Biochemist: The target is a fascin-like domain-containing protein from Fusarium oxysporum, and the binder is a nanobody.

Target sequence: MLALATLGKYVASAANGGHLSASGTSANDAYAFSSVYVPNAGTLQLARSNQYVTADQSGASALSATRATASTWERFIIRQKIGESQGVYSIKAASNGKYVRVGGDGALVNDGAVENDATGFRFVKA

Starting nanobody: QVQLQESGGGLEQPGGSLRLSCATSGVTVSTNEVGWYRQAPGKQRELVATFTSDGRIKYADFVEGRFTISRDNAKNTVYLQMNGLRPEDTAVYYCHAMARNSEIGLPVEYWGQGTQVTVSS

Computed backbone of the complex, before any changes:
């Protein structure tokens, strides 16, 4: 089980509606990661709800932990960020090839066109 | 710790040849996606050739049979033999891998530091 950390915060999922934001002060939400190597992307499943994180509406909505089953929109690529400290990763949605970033309101959105747009994440055992 | 180290770049004449090597540690080349991308100045990084995780090979269309990817599983090394070099092949060539990171238990994308290939006009 892993918590996601970035920008001095933990990624929290709303209790209803499931939107992800960099707003947590502790590692309250943990995710199970399951990988599939075709096309080398994996899923993030929120432990407390067993819902999969989805890159809904091609980045028009914040990422949310709202899917009971995983399909194309629930696949993400974890990538070591070049030029960052060890253990800092980018997250890319496999469905549209765009990077996850933290928007001005703290929400996680997958609209980053290039890796330099991506927010760096750490994965922390929870 | 995963490391990808490229070598074999240099300056060549049109029509010449180079052989690139990517020595890997922390990644088993026979069971993971390992291959080559390139990036010319002002351009996006693009696939050149790769082994997929199931052992098949993909080449970009621009390769046109001029480059051959191979691997030595005992040395944990992937090679790119480049023949018929052209000025437009001038770029930094990067080793690329998709492999499970053992510390966090996740598949992760890794890049080497790159090796420069320059083909004079």
């Amino acid at each position: 089980m892993l918590a996601l950390a970035t920008l001095g915060k933990y990624v929290a999922s709303a209790a209803n509606g499931g939107h992800l934001s960099a707003s947590g002060t502790s590692a309250n939400d943990a995710y199970a990661f399951s990988s599939v190597y075709v096309p080398n992307a994996g899923t993030l499943q929120l432990a407390r709800s067993n819902q999969y994180v989805t890159a809904d509406q091609s980045g028009a909505s914040a990422l949310s932990a709202t899917r009971a089953t995983a399909s194309t929109w629930e696949r993400f690529i974890i990538r070591q960020k070049i030029g960052e400290s060890q253990g800092v990763y980018s997250i890319k949605a496999a469905s549209n090839g765009k990077y996850v970033r933290v928007g001005g309101d703290g929400a996680l959105v997958n609209d980053g066109a290039v890796e330099n747009d991506a927010t760096g994440f750490r994965f922390v055992k929870a | 710790q995963v490391q990808l180290q490229e070598s074999g770049g240099g300056l060549e004449q049109p029509g010449g040849s180079l052989r690139l090597s990517c020595a890997t540690s922390g990644v088993t080349v026979s069971t993971n996606e390992v291959g080559w991308y390139r990036q010319a100045p002002g351009k996006q990084r693009e696939l050149v050739a790769t082994f997929t995780s199931d052992g098949r090979i993909k080449y970009a269309d621009f390769v046109e049979g001029r480059f051959t990817i191979s691997r030595d599983n005992a040395k944990n090394t992937v090679y790119l033999q480049m023949n018929g070099l052209r000025p437009e092949d001038t770029a930094v060539y990067y080793c690329h891998a998709m492999a499970r990171n053992s510390e966090i238990g996740l598949p992760v994308e890794y890049w080497g530091q790159g090796t420069q290939v320059t083909v004079s006009s």

Structural biologist: Every structure here, and every verdict on whether binding rises, falls or holds, is computed rather than measured.

Biochemist: Numbering sequentially along each chain, the first mutation is Leu106Phe, in the nanobody's CDR3. What happens?

Structural biologist: Predicted affinity decreases. Leu106 rests against the target's Leu2, Phe33 and Phe123, whereas the mutant cannot be placed reliably on the target. The patch is hydrophobic, but a broad, rigid ring may fit it badly. The starting design remains the incumbent.

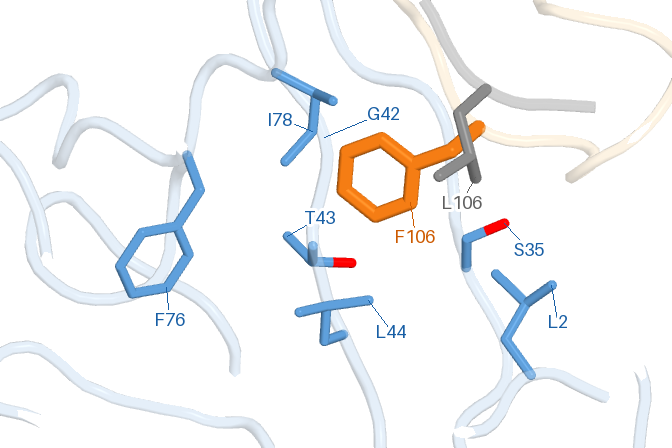
Leu106Phe near target Leu2, Ser35, Leu44 and Ile78, with the old side chain gray, the new one orange and target residues blue. Each close-up shows one of several predicted models, with close polar atoms joined by dashes; some don't hold up in repeat predictions, and the text doesn't count them.

Biochemist: And Leu106Phe together with Tyr110Thr?

Structural biologist: That is also a poorer predicted binder than the incumbent. Tyr110, in CDR3, originally lies against target Gln80, but the variant's pose is too uncertain to assign contacts. Since Leu106Phe is unfavorable alone, we learn little about threonine.

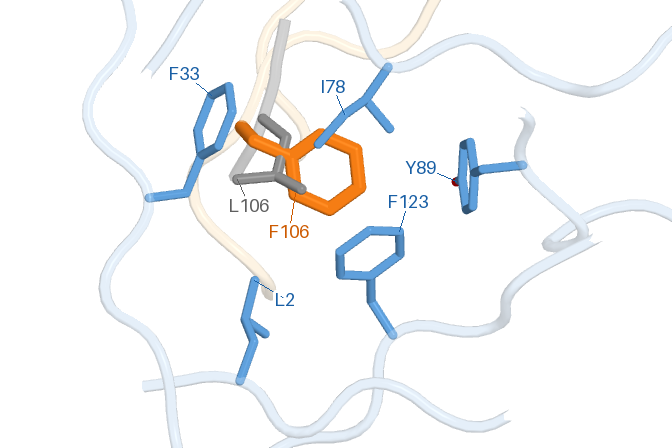
Leu106Phe with target Leu2, Phe33, Ile78, Tyr89 and Phe123.

Biochemist: What about Ile104Arg with Pro107Ala, both in CDR3?

Structural biologist: Predicted affinity decreases, so neither is kept. Ile104 meets target Tyr89 and Phe123, and Pro107 meets Phe33, Ser35 and Tyr37. No dependable pose emerges for the variant. A charge on the aromatic patch could be costly, as could losing the proline ring, but the effects cannot be separated.

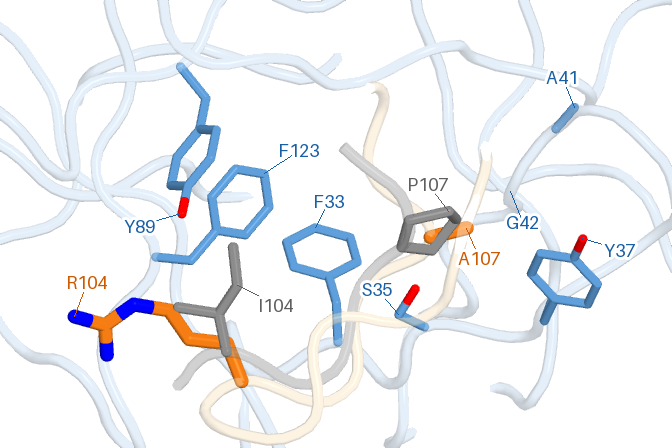
Ile104Arg and Pro107Ala with target Phe33, Ser35, Tyr37, Tyr89 and Phe123.

Biochemist: Suppose the mutation is Pro107Phe alone.

Structural biologist: Predicted affinity is about unchanged, and the incumbent stays. Phe107 keeps target Tyr37 and exchanges Phe33 and Ser35 for Val36. The pose shifts: Glu33 in the nanobody's CDR1 gains hydrogen bonds to target Tyr37 and the Asn40 backbone, while CDR3 loses contacts, including Glu109's backbone bond to target Gln80. Gains and losses seem to cancel.

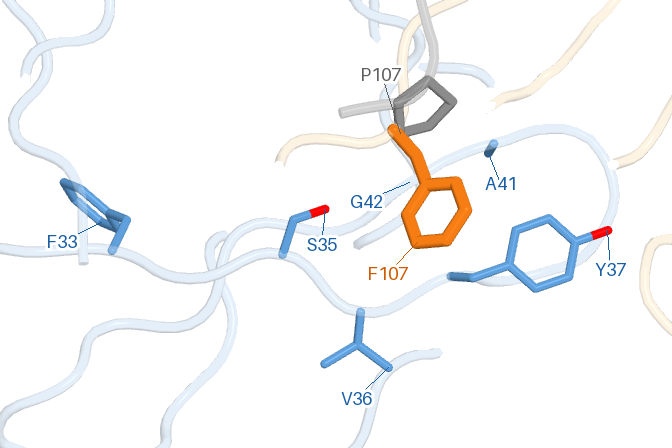
Pro107Phe with target Phe33, Ser35, Val36 and Tyr37.

Biochemist: How does Pro107Val fare with its neighbor Val108Ile?

Structural biologist: The pair makes a better predicted binder and becomes the incumbent. In a shifted pose, Val107 lies against target Tyr37 and Gly42 and forms a backbone hydrogen bond with Ser35. Ile108 retains target Ile78 and Tyr89 but gives up Arg79 and Gln80. Replacing proline frees a backbone NH, which may help, though Phe107 has one too and brings no gain. Neither mutation can take the credit alone.

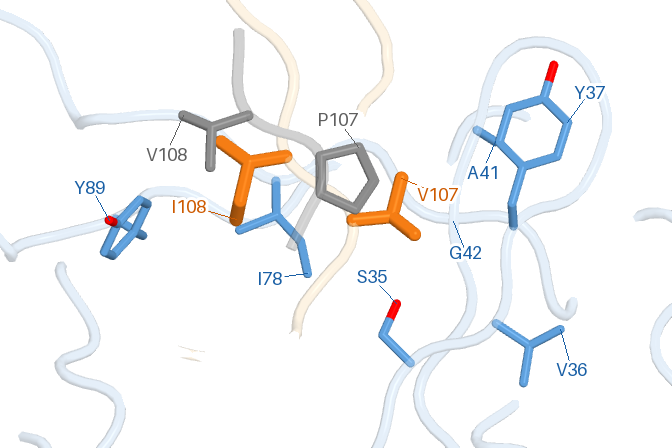
Pro107Val and Val108Ile with target Ser35, Tyr37, Gly42, Ile78 and Tyr89.

Biochemist: From there, what does Val107Gln do?

Structural biologist: Predicted affinity decreases sharply. Valine's contacts with target Ser35, Tyr37 and Gly42 give way to an uncertain pose. Proline, phenylalanine and valine are all accommodated, so I infer that this site prefers a nonpolar side chain to a flexible amide. Valine stays.

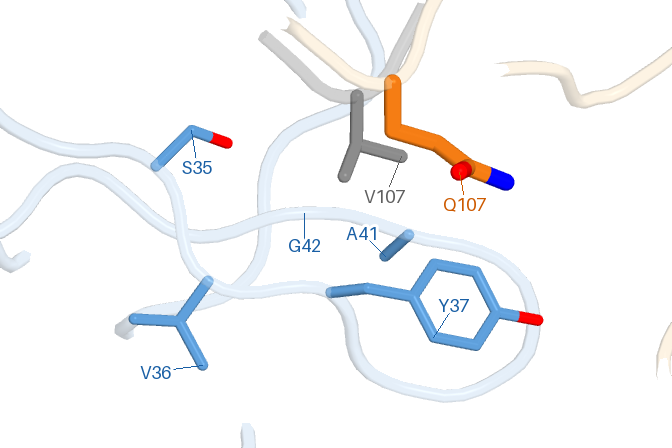
Val107Gln with target Ser35, Val36, Tyr37 and Gly42.

Biochemist: Over in CDR2, what about Ser53Val?

Structural biologist: It is an equally good predicted binder, or nearly so. Serine and valine both sit against target Tyr37, so the hydroxyl appears dispensable and the extra nonpolar surface adds little. The incumbent keeps serine.

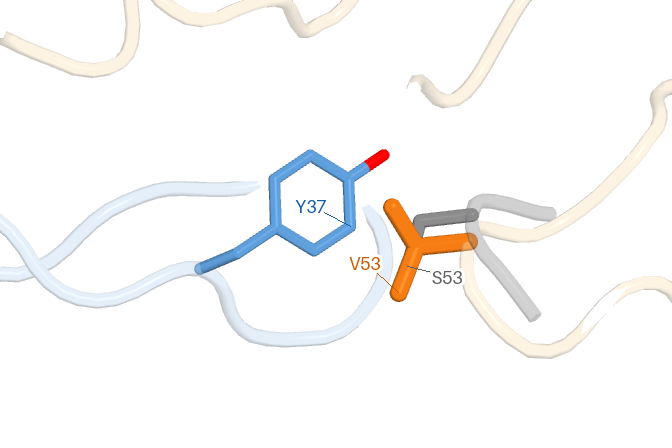
Ser53Val beside target Tyr37.

Biochemist: Back in CDR3, the next round is Met98Arg.

Structural biologist: That gives a far poorer predicted binder and is dropped. Met98 nestles against Asn40 and Ala41 in a target loop; with arginine there is no trustworthy placement. Both side chains are long and flexible, so the difficulty may be burying a bulky, charged tip against this uncharged loop.

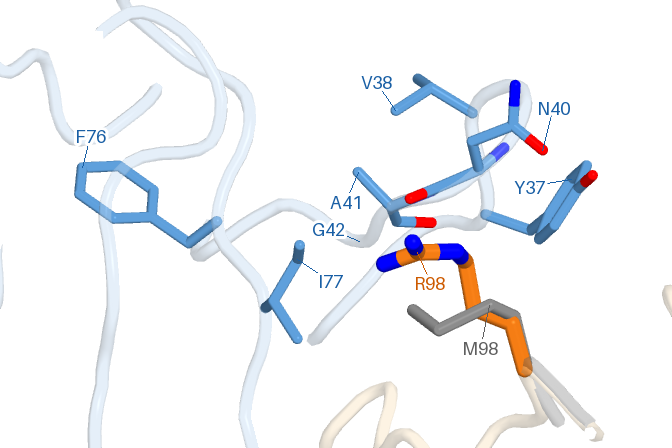
Met98Arg, laid onto the earlier design's pose, with target Tyr37, Asn40, Ala41 and Gly42.

Biochemist: What comes of Leu106Ile?

Structural biologist: Predicted affinity increases, giving a new incumbent. By now Leu106 touches target Leu2, Ser34, Ser35 and Phe123, and isoleucine keeps all but Ser34, so the contacts don't explain the gain. Branching nearer the backbone may steady the loop. Taken with the phenylalanine result, this suggests that shape matters here as well as hydrophobicity.

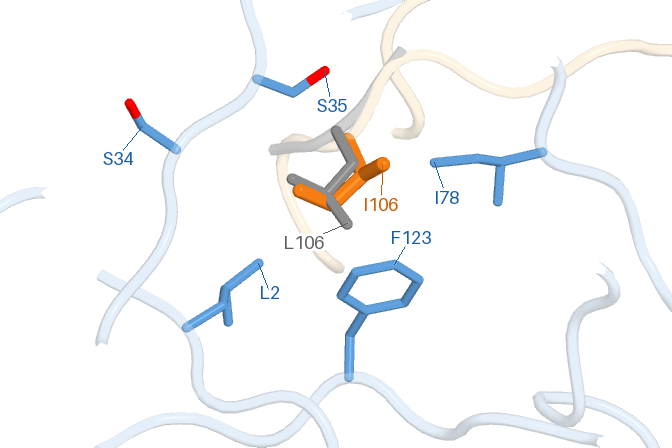
Leu106Ile with target Leu2, Ser34, Ser35 and Phe123.

Biochemist: And His96Ser, at the base of CDR3?

Structural biologist: There is a large decrease in predicted affinity, so histidine is retained. His96 only grazes target Asn40, and serine makes no lasting contact. Elsewhere, the nanobody's Glu33 and Ser53 lose target Tyr37, although its Asn32 gains a hydrogen bond there, and framework Arg45 approaches the like-charged target Arg79. Histidine may therefore help to position the rest of the binding face.

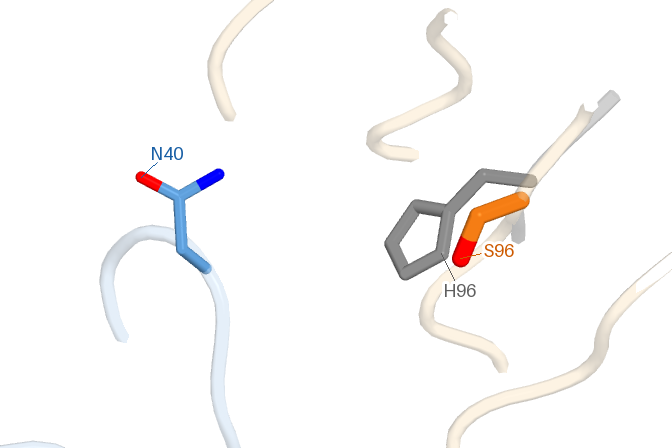
His96Ser near target Asn40.

Biochemist: How about Asn101Tyr, further along CDR3?

Structural biologist: This variant is a much poorer predicted binder, and the incumbent stands. Asn101 just brushes target Tyr89, and with tyrosine the binding pose becomes unreliable. So faint a contact hardly explains the loss. The ring may crowd the target, or asparagine may support the loop's shape.

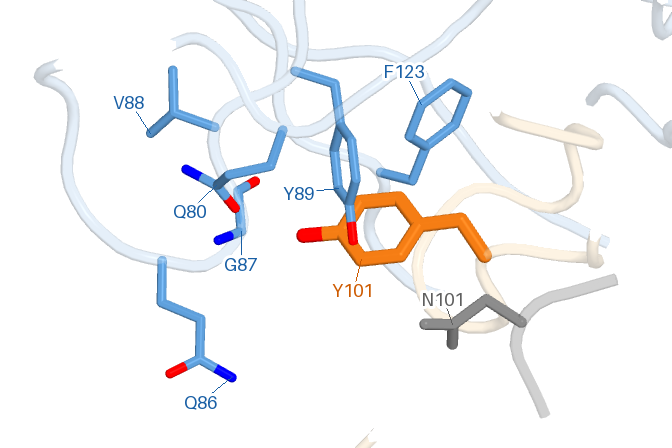
Asn101Tyr, laid onto the earlier design's pose, with target Gln80, Gln86, Tyr89 and Phe123.

Biochemist: What does Thr52Phe do in CDR2?

Structural biologist: Predicted affinity increases greatly, and this becomes the incumbent. Threonine scarcely reaches target Tyr37, whereas phenylalanine lies against Pro39. Aromatic faces pair well with proline rings, a plausible source of the gain. The nanobody's Met98 also picks up target Tyr37, and its Ile106 trades target Leu2 for Leu44.

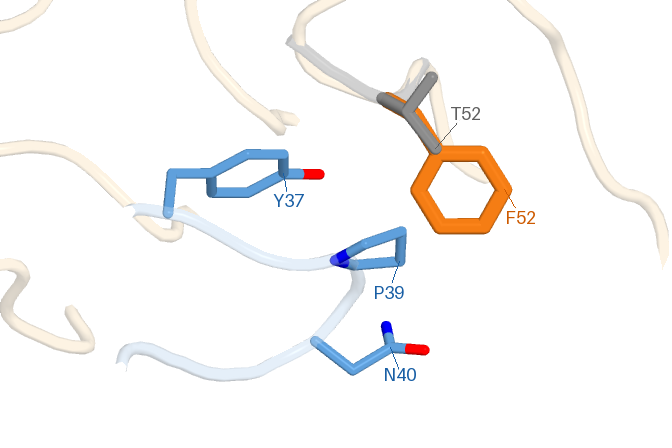
Thr52Phe with target Tyr37, Pro39 and Asn40.

Biochemist: Then Ile108Leu, in CDR3?

Structural biologist: Predicted affinity holds roughly steady. Either isomer rests on Ile78 and Tyr89 in the target's strands, and the nanobody's Val107 adds a contact with target Val36 to no clear benefit. This site seems indifferent to where the side chain branches. Isoleucine stays.

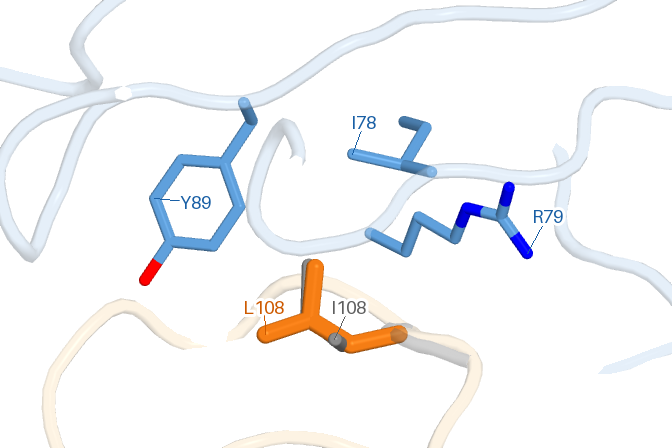
Ile108Leu with target Ile78, Arg79 and Tyr89.

Biochemist: And Phe52Tyr?

Structural biologist: Predicted affinity is much the same, so phenylalanine remains. Tyrosine covers target Pro39 just as phenylalanine does, which suggests that the ring does the work and the hydroxyl is merely tolerated.

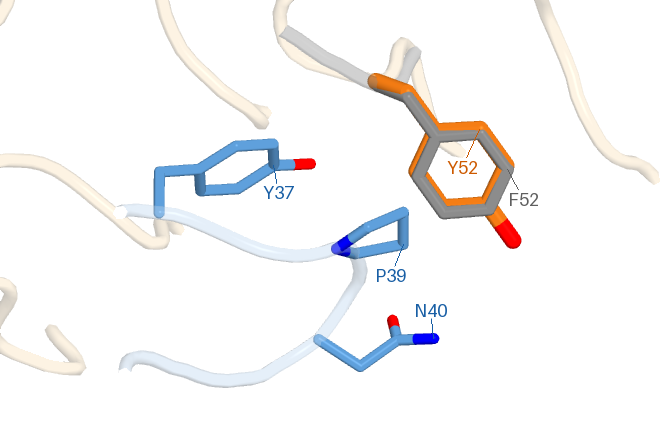
Phe52Tyr with target Tyr37, Pro39 and Asn40.

Biochemist: What happens with Phe52Thr and Ile108Val together?

Structural biologist: The result is a far poorer predicted binder, and both reversions are discarded. Thr52 loses target Pro39 and only skims Tyr37, while Val108 still meets target Ile78 and Tyr89. The nanobody's Ser53 also loses its backbone hydrogen bond with target Tyr37. The earlier Thr52Phe round points to the missing ring as the likely cause, but valine's share is unresolved.

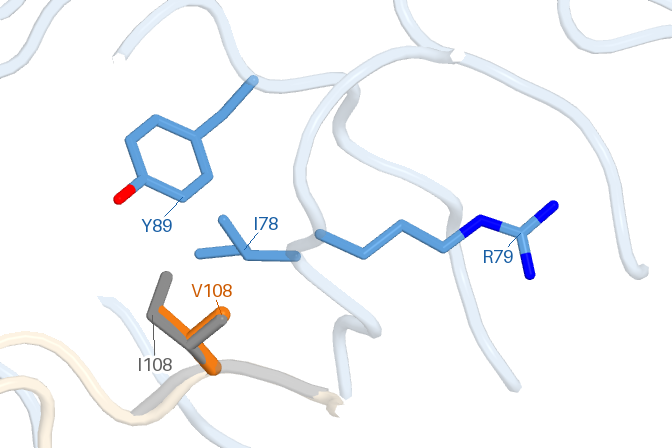
Ile108Val with target Ile78, Arg79 and Tyr89.

Biochemist: Which design is best overall?

Structural biologist: The one carrying Thr52Phe, Leu106Ile, Pro107Val and Val108Ile. It is a far better predicted binder than the start, with a confidently modelled interface.

Final nanobody: QVQLQESGGGLEQPGGSLRLSCATSGVTVSTNEVGWYRQAPGKQRELVATFFSDGRIKYADFVEGRFTISRDNAKNTVYLQMNGLRPEDTAVYYCHAMARNSEIGIVIEYWGQGTQVTVSS

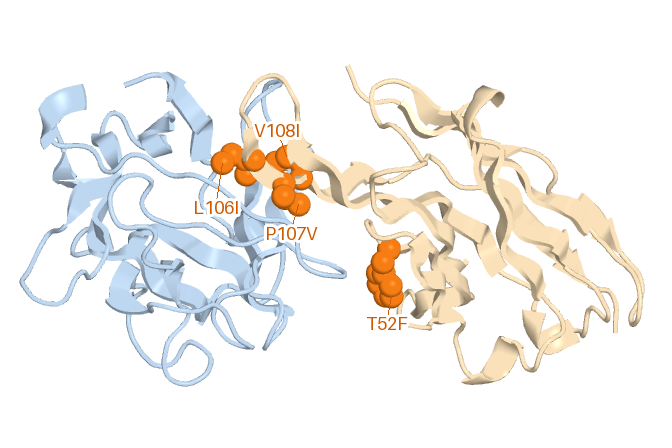
The whole final complex, with the target pale blue, the nanobody pale orange and side chains that differ from the start as orange spheres.

Biochemist: So what does this target want from a binder?

Structural biologist: The predictions favor a grip on both its loop from Ser35 to Gly42 and the nearby strands. On the loop, they favor an aromatic ring at nanobody position 52, phenylalanine or tyrosine, against target Pro39. Met98 meets target Tyr37, Asn40 and Ala41, and a nonpolar residue at 107, valine in the best design, meets Tyr37 and Gly42. Position 53 accepts serine or valine.

Toward the strands, they favor branched aliphatic side chains: Ile104 against target Leu2, Tyr89 and Phe123, Ile106 against Phe123 and the loop residues Ser35 and Leu44, and isoleucine or leucine at 108 against Ile78 and Tyr89.

Polar contacts complete the modelled interface, though their individual worth is untested. The nanobody's Glu33 hydrogen-bonds to target Tyr37 and the Asn40 backbone, and its Arg100 to the Ser35 backbone. Its Glu109 pairs backbone to backbone with target Ile78 and forms a salt bridge with Arg79.

The predictions disfavor phenylalanine at nanobody position 106, glutamine at 107, arginine at 98, serine at 96 and tyrosine at 101. His96 and Asn101 show that a residue with little target contact is not necessarily free to change.